Side-chain replacements in a minibinder against a universal stress protein

The target is a universal stress protein from Enterobacterales.

Target sequence: MSYRRVLVAVAQAPDSIKLVEKAIAIVRPYQGEITLLTLCNEADLCSSFAGSMLGSLRELIHEEANLFLEQLRSQADYPISRTIICNGELADGVIYACNESPVDLVICGNHCEGFLKRILNSATHIIDKTHTDVLIVPL

Starting binder sequence: SRVRMSLVEIRGRVYLKVIEKKDDRETIHLPYLGKEGVDREKARFLELDDSLYAIVEINGEERVFRYRLN

A model of the two together, with the target as the first chain:
Amino acid sequence: MSYRRVLVAVAQAPDSIKLVEKAIAIVRPYQGEITLLTLCNEADLCSSFAGSMLGSLRELIHEEANLFLEQLRSQADYPISRTIICNGELADGVIYACNESPVDLVICGNHCEGFLKRILNSATHIIDKTHTDVLIVPL
Amino acid sequence: SRVRMSLVEIRGRVYLKVIEKKDDRETIHLPYLGKEGVDREKARFLELDDSLYAIVEINGEERVFRYRLN
Repeated sequence: MSYRRVLVAVAQAPDSIKLVEKAIAIVRPYQGEITLLTLCNEADLCSSFAGSMLGSLRELIHEEANLFLEQLRSQADYPISRTIICNGELADGVIYACNESPVDLVICGNHCEGFLKRILNSATHIIDKTHTDVLIVPL
Repeated sequence: SRVRMSLVEIRGRVYLKVIEKKDDRETIHLPYLGKEGVDREKARFLELDDSLYAIVEINGEERVFRYRLN
């Protein structure tokens, strides 16, 4: 089996391009597809608008995460077809992506201390729900 | 560009899915709404003027989320 559809879960960090470069090396021989996913650690919509009947989604959809992913896309020497920004659990974002389109491989890095623990906890849930290979890359 | 909204539930957690398609690229935002308190069956989505609205009952209270298209 070839890895033709790869998801890369990245922290908002300068060395995340190294994970993207590894994904490119994997999919390029097959002209495969790359999805980027990142977390936004902000409070949920209900907490952000407690006591309000109307909330503006643009103020809560963090443009910082969009700009970070666009910067990664511009550094990548390969097209990125899909980006995902999740304000909840990392595993849920990955499971969502796998449900919408088959994913052959999930690539995660250990960019900083708390992120590795989150990745390890998420990998169990991802494997259980999607039966997708998970690659953890030391950075 | 085209924007669509819906609700999605993953492992008992409900997210407000916002998909933006531009050219050949797709960007998805998954803001978290809650768990059992989110009434997905009563959720409504409408486009009015320059905005999309999501109307969602959460813990018995109706909440409205606006996404400006421009």

All structures and effects on binding described here are computed, not measured.

The first mutant is Val18→Thr, at a valine in binder strand 2 that grazes target Leu57 and Ile61. In a word, the prediction is worse, and by a wide margin. The mutant cannot be placed reliably on the target, which such light contacts do not explain. The starting sequence remains the working design.

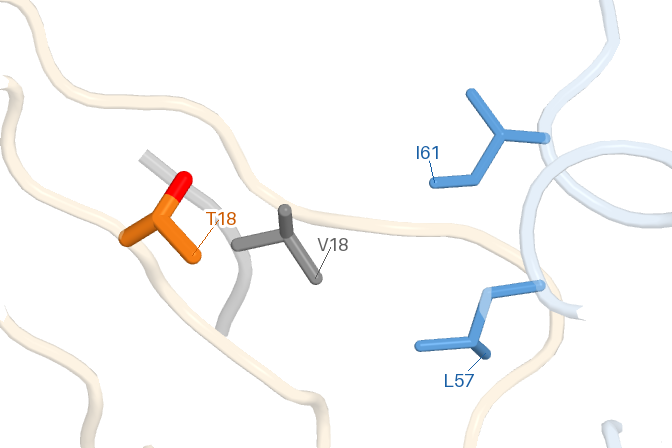
Val18→Thr overlaid on the earlier pose near target Leu57 and Ile61, with the old side chain gray, the new one orange and target residues blue. Only one of the repeated predictions is pictured each time, with dashes for its possible hydrogen bonds; a bond that most other predictions lack is treated as absent in the text.

In Arg13→Lys/Ile28→Thr, the arginine forms a salt bridge with target Asp92, and the isoleucine rests against target Arg82, Ile84 and Tyr96. Predicted affinity is similar to the working design's, so neither is kept. Lysine preserves the bridge, while threonine loses only Arg82 and still pairs its backbone with the target strand, which may explain the tolerance.

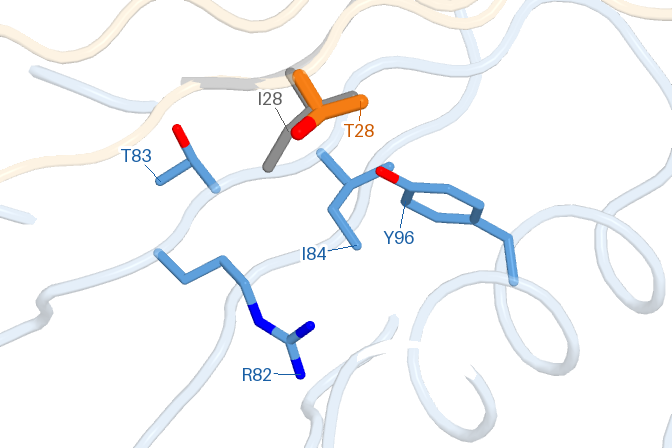
Ile28→Thr with target Arg82, Thr83, Ile84 and Tyr96.

Arg13→Gln/Leu69→Tyr changes the same arginine and a loop leucine that brushes target Arg58. This mutant seems, in the model, to bind about as strongly as the working design, which stays. Glutamine hydrogen-bonds to target Glu89 and Asp92, perhaps making up for the salt bridge. The tyrosine finds no lasting contact.

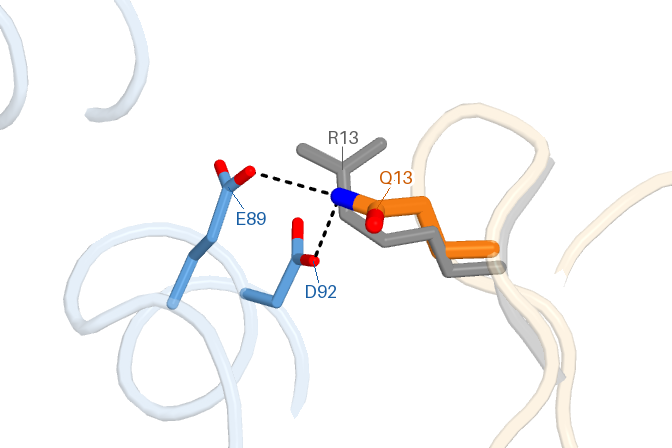
Arg13→Gln with target Glu89 and Asp92.

Leu16→Lys/Glu26→Asp alters a strand 2 leucine lying against target Leu45 and Leu57, and a strand 3 glutamate whose backbone pairs with target Ser81 and Thr83. The computed effect is strongly unfavorable. Aspartate keeps the pairing, but lysine loses both leucine contacts. A charge in that nonpolar patch is a plausible cause, though neither replacement is tested alone.

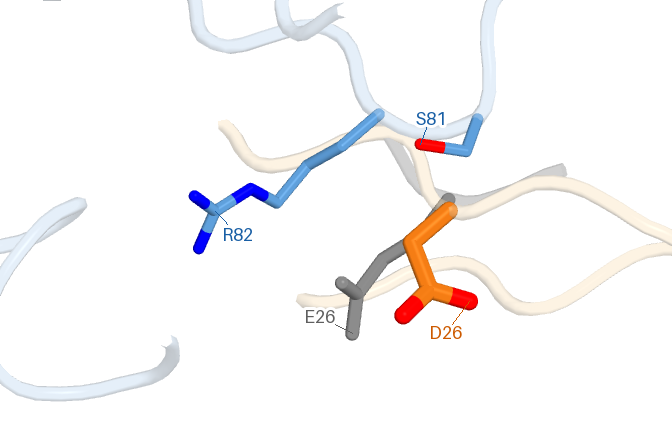
Glu26→Asp with target Ser81 and Arg82.

Val8→Asn/Arg66→His replaces a strand 1 valine with no stable target contact and a strand 6 arginine whose backbone bonds to target Gly55 and Leu57. The prediction is best summed up as neutral, and the pair is set aside. Asparagine skims target Tyr96. Histidine adds contact with target Leu54 and Ser56 and retains the backbone bonds, which probably depend little on the side chain.

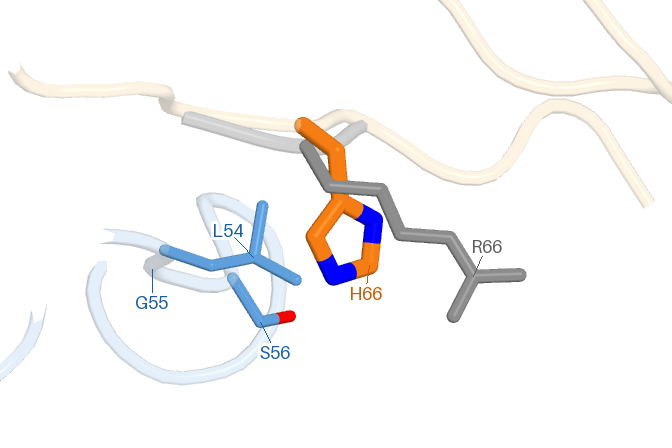
Arg66→His with target Leu54, Gly55 and Ser56.

Arg25→Lys concerns a strand 3 arginine that bridges to target Glu70 while lying against the like-charged target Arg73. Modelled affinity is similar, and arginine stays. Lysine remains beside Arg73 but loses the bridge, suggesting that this ion pair is dispensable.

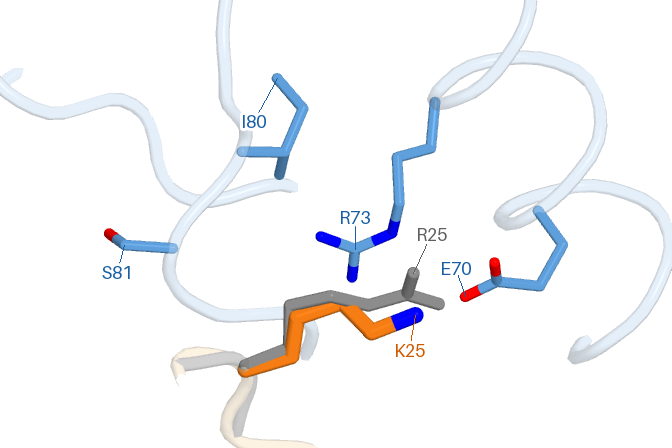
Arg25→Lys with target Glu70, Arg73, Ile80 and Ser81.

In Ile58→Gln/Tyr67→Thr, the strand 5 isoleucine touches target Cys46, and the strand 6 tyrosine covers target Leu57, Arg58 and Ile61, hydrogen-bonding to Arg58. The mutant is predicted to bind less strongly than the working design. Glutamine leaves the target and threonine only just reaches Ile61, so lost packing at either site may be responsible.

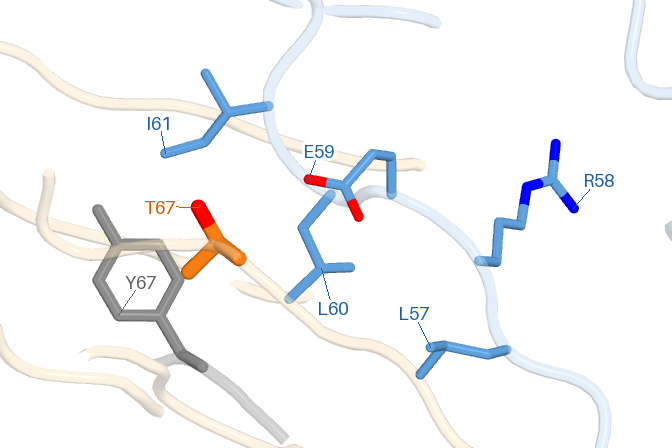
Tyr67→Thr with target Leu57, Arg58 and Ile61.

Arg68→Tyr changes a strand 6 residue whose backbone hydrogen-bonds to target Arg58. Essentially no effect on binding is predicted, and it is not adopted. The bond persists, presumably because either residue supplies the same main-chain atoms.

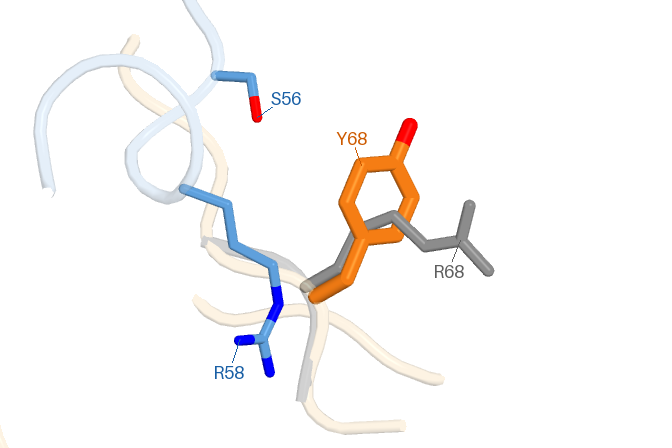
Arg68→Tyr with target Ser56 and Arg58.

Arg11→Gly/His29→Tyr replaces a loop arginine that bridges to target Asp92 and touches target Ile95, His125 and Lys129, plus a strand 3 histidine resting on target Ile61. The computed verdict, in a word, is neutral, so the working design stands. Glycine gives up all the arginine's contacts, while tyrosine keeps Ile61, reaches target Ile85 and hydrogen-bonds to target Asn66. A loss and a gain may be cancelling.

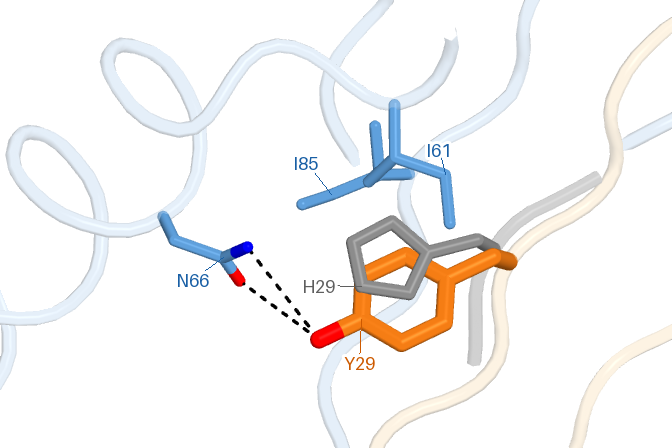
His29→Tyr with target Ile61, Asn66 and Ile85.

Arg25→Leu/Leu30→Lys alters the arginine paired with target Glu70 and a strand 3 leucine nestled against target Cys86 and Tyr96. Expected affinity is far lower. No dependable complex emerges, so the new contacts are unknown. Burying a lysine could be costly, but the change at binder position 25 may also contribute.

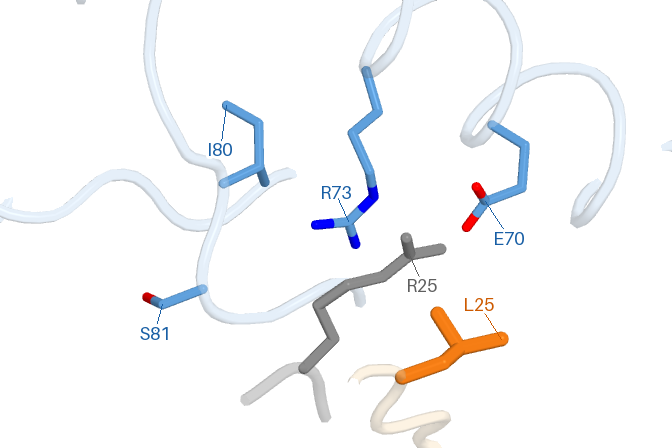
Arg25→Leu overlaid on the earlier pose near target Glu70 and Arg73.

Ile28→Thr/His29→Tyr combines two replacements seen earlier, at the isoleucine on target Arg82, Ile84 and Tyr96 and the histidine on target Ile61. It appears from the model that this mutant binds more strongly, and it becomes the working design. Threonine again keeps the strand pairing, and tyrosine again adds target Asn66 and Ile85. The larger ring may pay off now that binder Arg11 is present, although neither replacement can take sole credit.

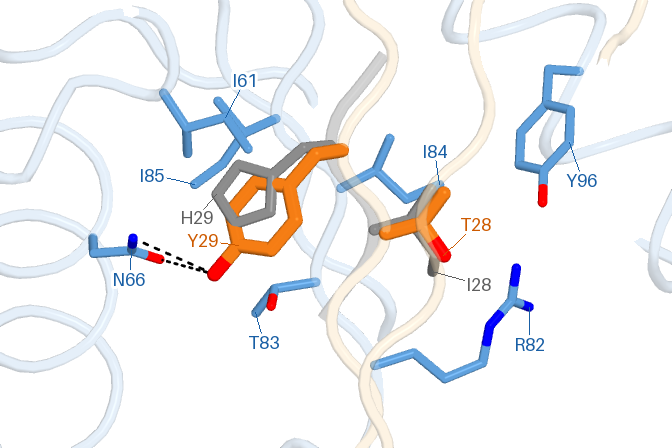
Ile28→Thr/His29→Tyr with target Ile61, Asn66, Ile84, Ile85 and Tyr96.

Met5→Asp/Arg25→Glu changes a strand 1 methionine lightly touching target Leu57 and the arginine beside target Glu70 and Arg73. The predicted effect is very unfavorable. Glutamate bridges to Arg73 instead of Glu70, while aspartate holds no target contact. Charging the methionine's site or reversing the arginine's charge may cost more than the new bridge returns.

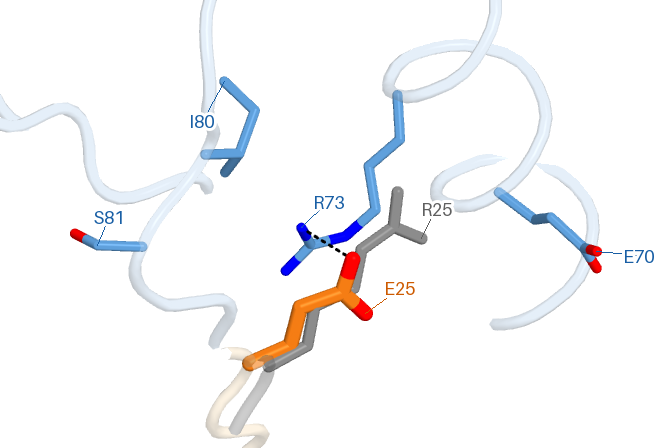
Arg25→Glu with target Glu70, Arg73, Ile80 and Ser81.

Lys17→Glu reverses the charge of a strand 2 residue leaning on target Tyr96. In a word, the prediction is better, and the replacement joins the working design. Glutamate keeps the packing and adds a hydrogen bond to Tyr96, which seems to outweigh having the negative target Glu100 nearby.

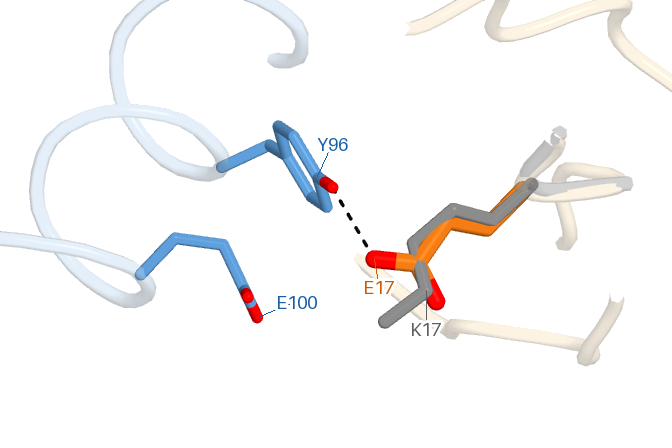
Lys17→Glu with target Tyr96 and Glu100.

Val18→Thr/Pro31→Asp revisits the valine grazing target Leu57 and changes a strand 3 proline that sits on target Leu45. Predicted affinity is higher, and both are carried forward. Aspartate forms a salt bridge with target Arg58 and a hydrogen bond with target His62, while threonine has no persistent target contact. Those polar bonds are the likeliest source of the gain, but the aspartate is never tested alone. Val18→Thr fares badly in the starting sequence, so its effect apparently depends on context.

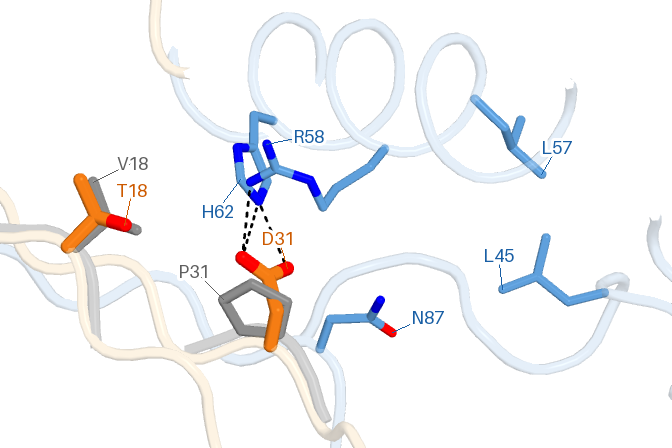
Val18→Thr/Pro31→Asp with target Leu45, Leu57, Arg58 and His62.

Arg11→Val/Arg25→Phe exchanges the arginines that bridge to target Asp92 and Glu70, respectively. The mutant is expected to bind far less strongly than the working design, and the model finds no convincing placement for it. Nonpolar groups may suit these charged surroundings poorly, since losing either bridge is tolerated in other mutants.

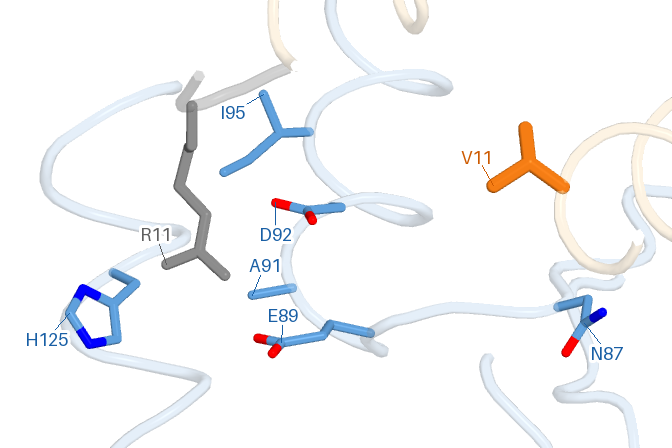
Arg11→Val overlaid on the earlier pose near target Glu89, Asp92, Ile95 and His125.

Glu17→Ile replaces the glutamate that touches and hydrogen-bonds to target Tyr96. The modelled effect is strongly unfavorable. The binder adopts a different pose, in which isoleucine has no steady partner. Since both lysine and glutamate reach Tyr96, this site probably prefers a flexible, polar side chain to a branched, nonpolar one.

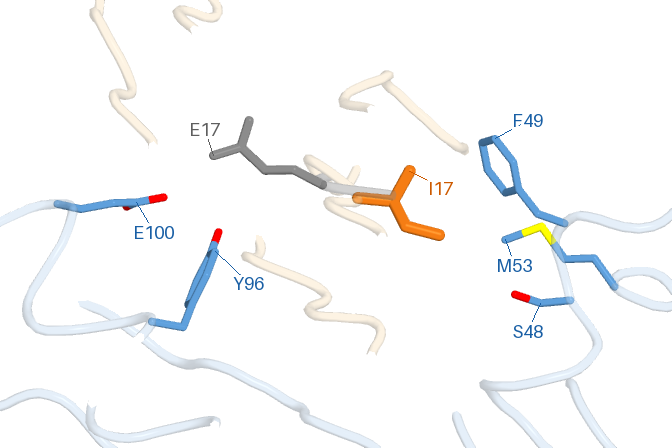
Glu17→Ile with target Ser48, Phe49, Met53, Tyr96 and Glu100.

Arg13→Lys/Leu52→Met changes the arginine contacting target Glu89 and Asp92 and a strand 5 leucine with no regular target contact. Put briefly, the prediction is neutral, and neither is kept. Lysine reproduces the arginine's contacts and methionine stays off the target, so little seems to change.

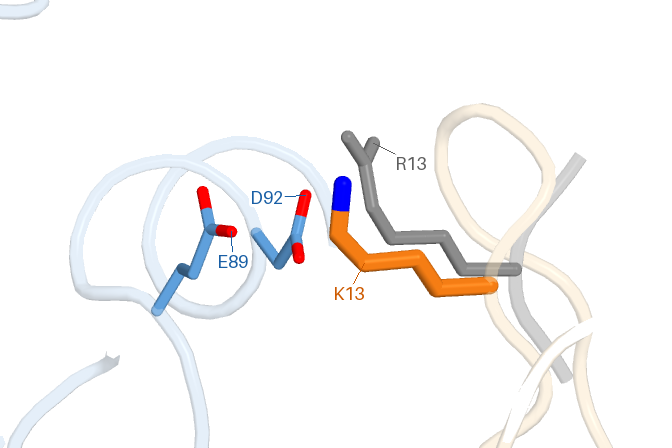
Arg13→Lys with target Glu89 and Asp92.

The best design overall carries Lys17→Glu/Val18→Thr/Ile28→Thr/His29→Tyr/Pro31→Asp. It is predicted to bind far better than the start, with a confidently modelled interface.

Final binder sequence: SRVRMSLVEIRGRVYLETIEKKDDRETTYLDYLGKEGVDREKARFLELDDSLYAIVEINGEERVFRYRLN

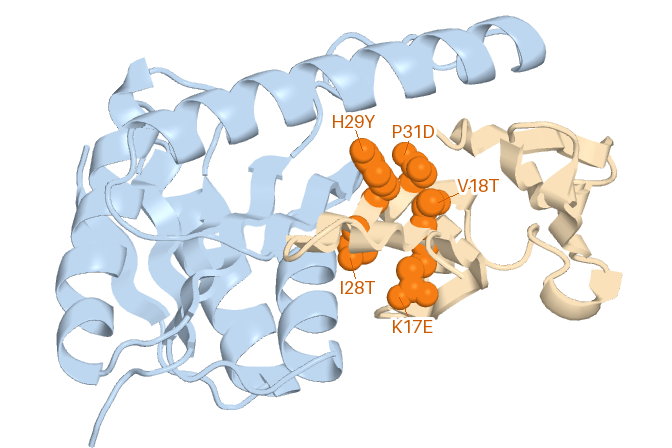
The final complex, with the target pale blue, the binder pale orange and side chains that differ from the start as orange spheres.

The predictions favor a binder whose strand 3 pairs, through the backbone at positions 26, 28, 30 and 32, with target Ser81, Thr83, Ile85 and Asn87. Along that binder strand, they favor Thr28 together with a Tyr29 that reaches target Asn66 and Ile85, a nonpolar Leu30 against target Cys86 and Tyr96, and an acidic Asp31 facing target Arg58 and His62. Nearby, binder Glu17 hydrogen-bonds to target Tyr96, while binder Ile10, Arg11, Arg13 and Tyr15 surround target Asp92. Binder position 13 also accepts lysine or glutamine, and position 25 accepts lysine.

The predictions disfavor isoleucine at binder position 17. With less certainty, because these replacements come in pairs, they also disfavor charges at binder positions 5, 16 and 30, nonpolar or acidic residues at 25, and polar replacements that give up the packing at 58 and 67.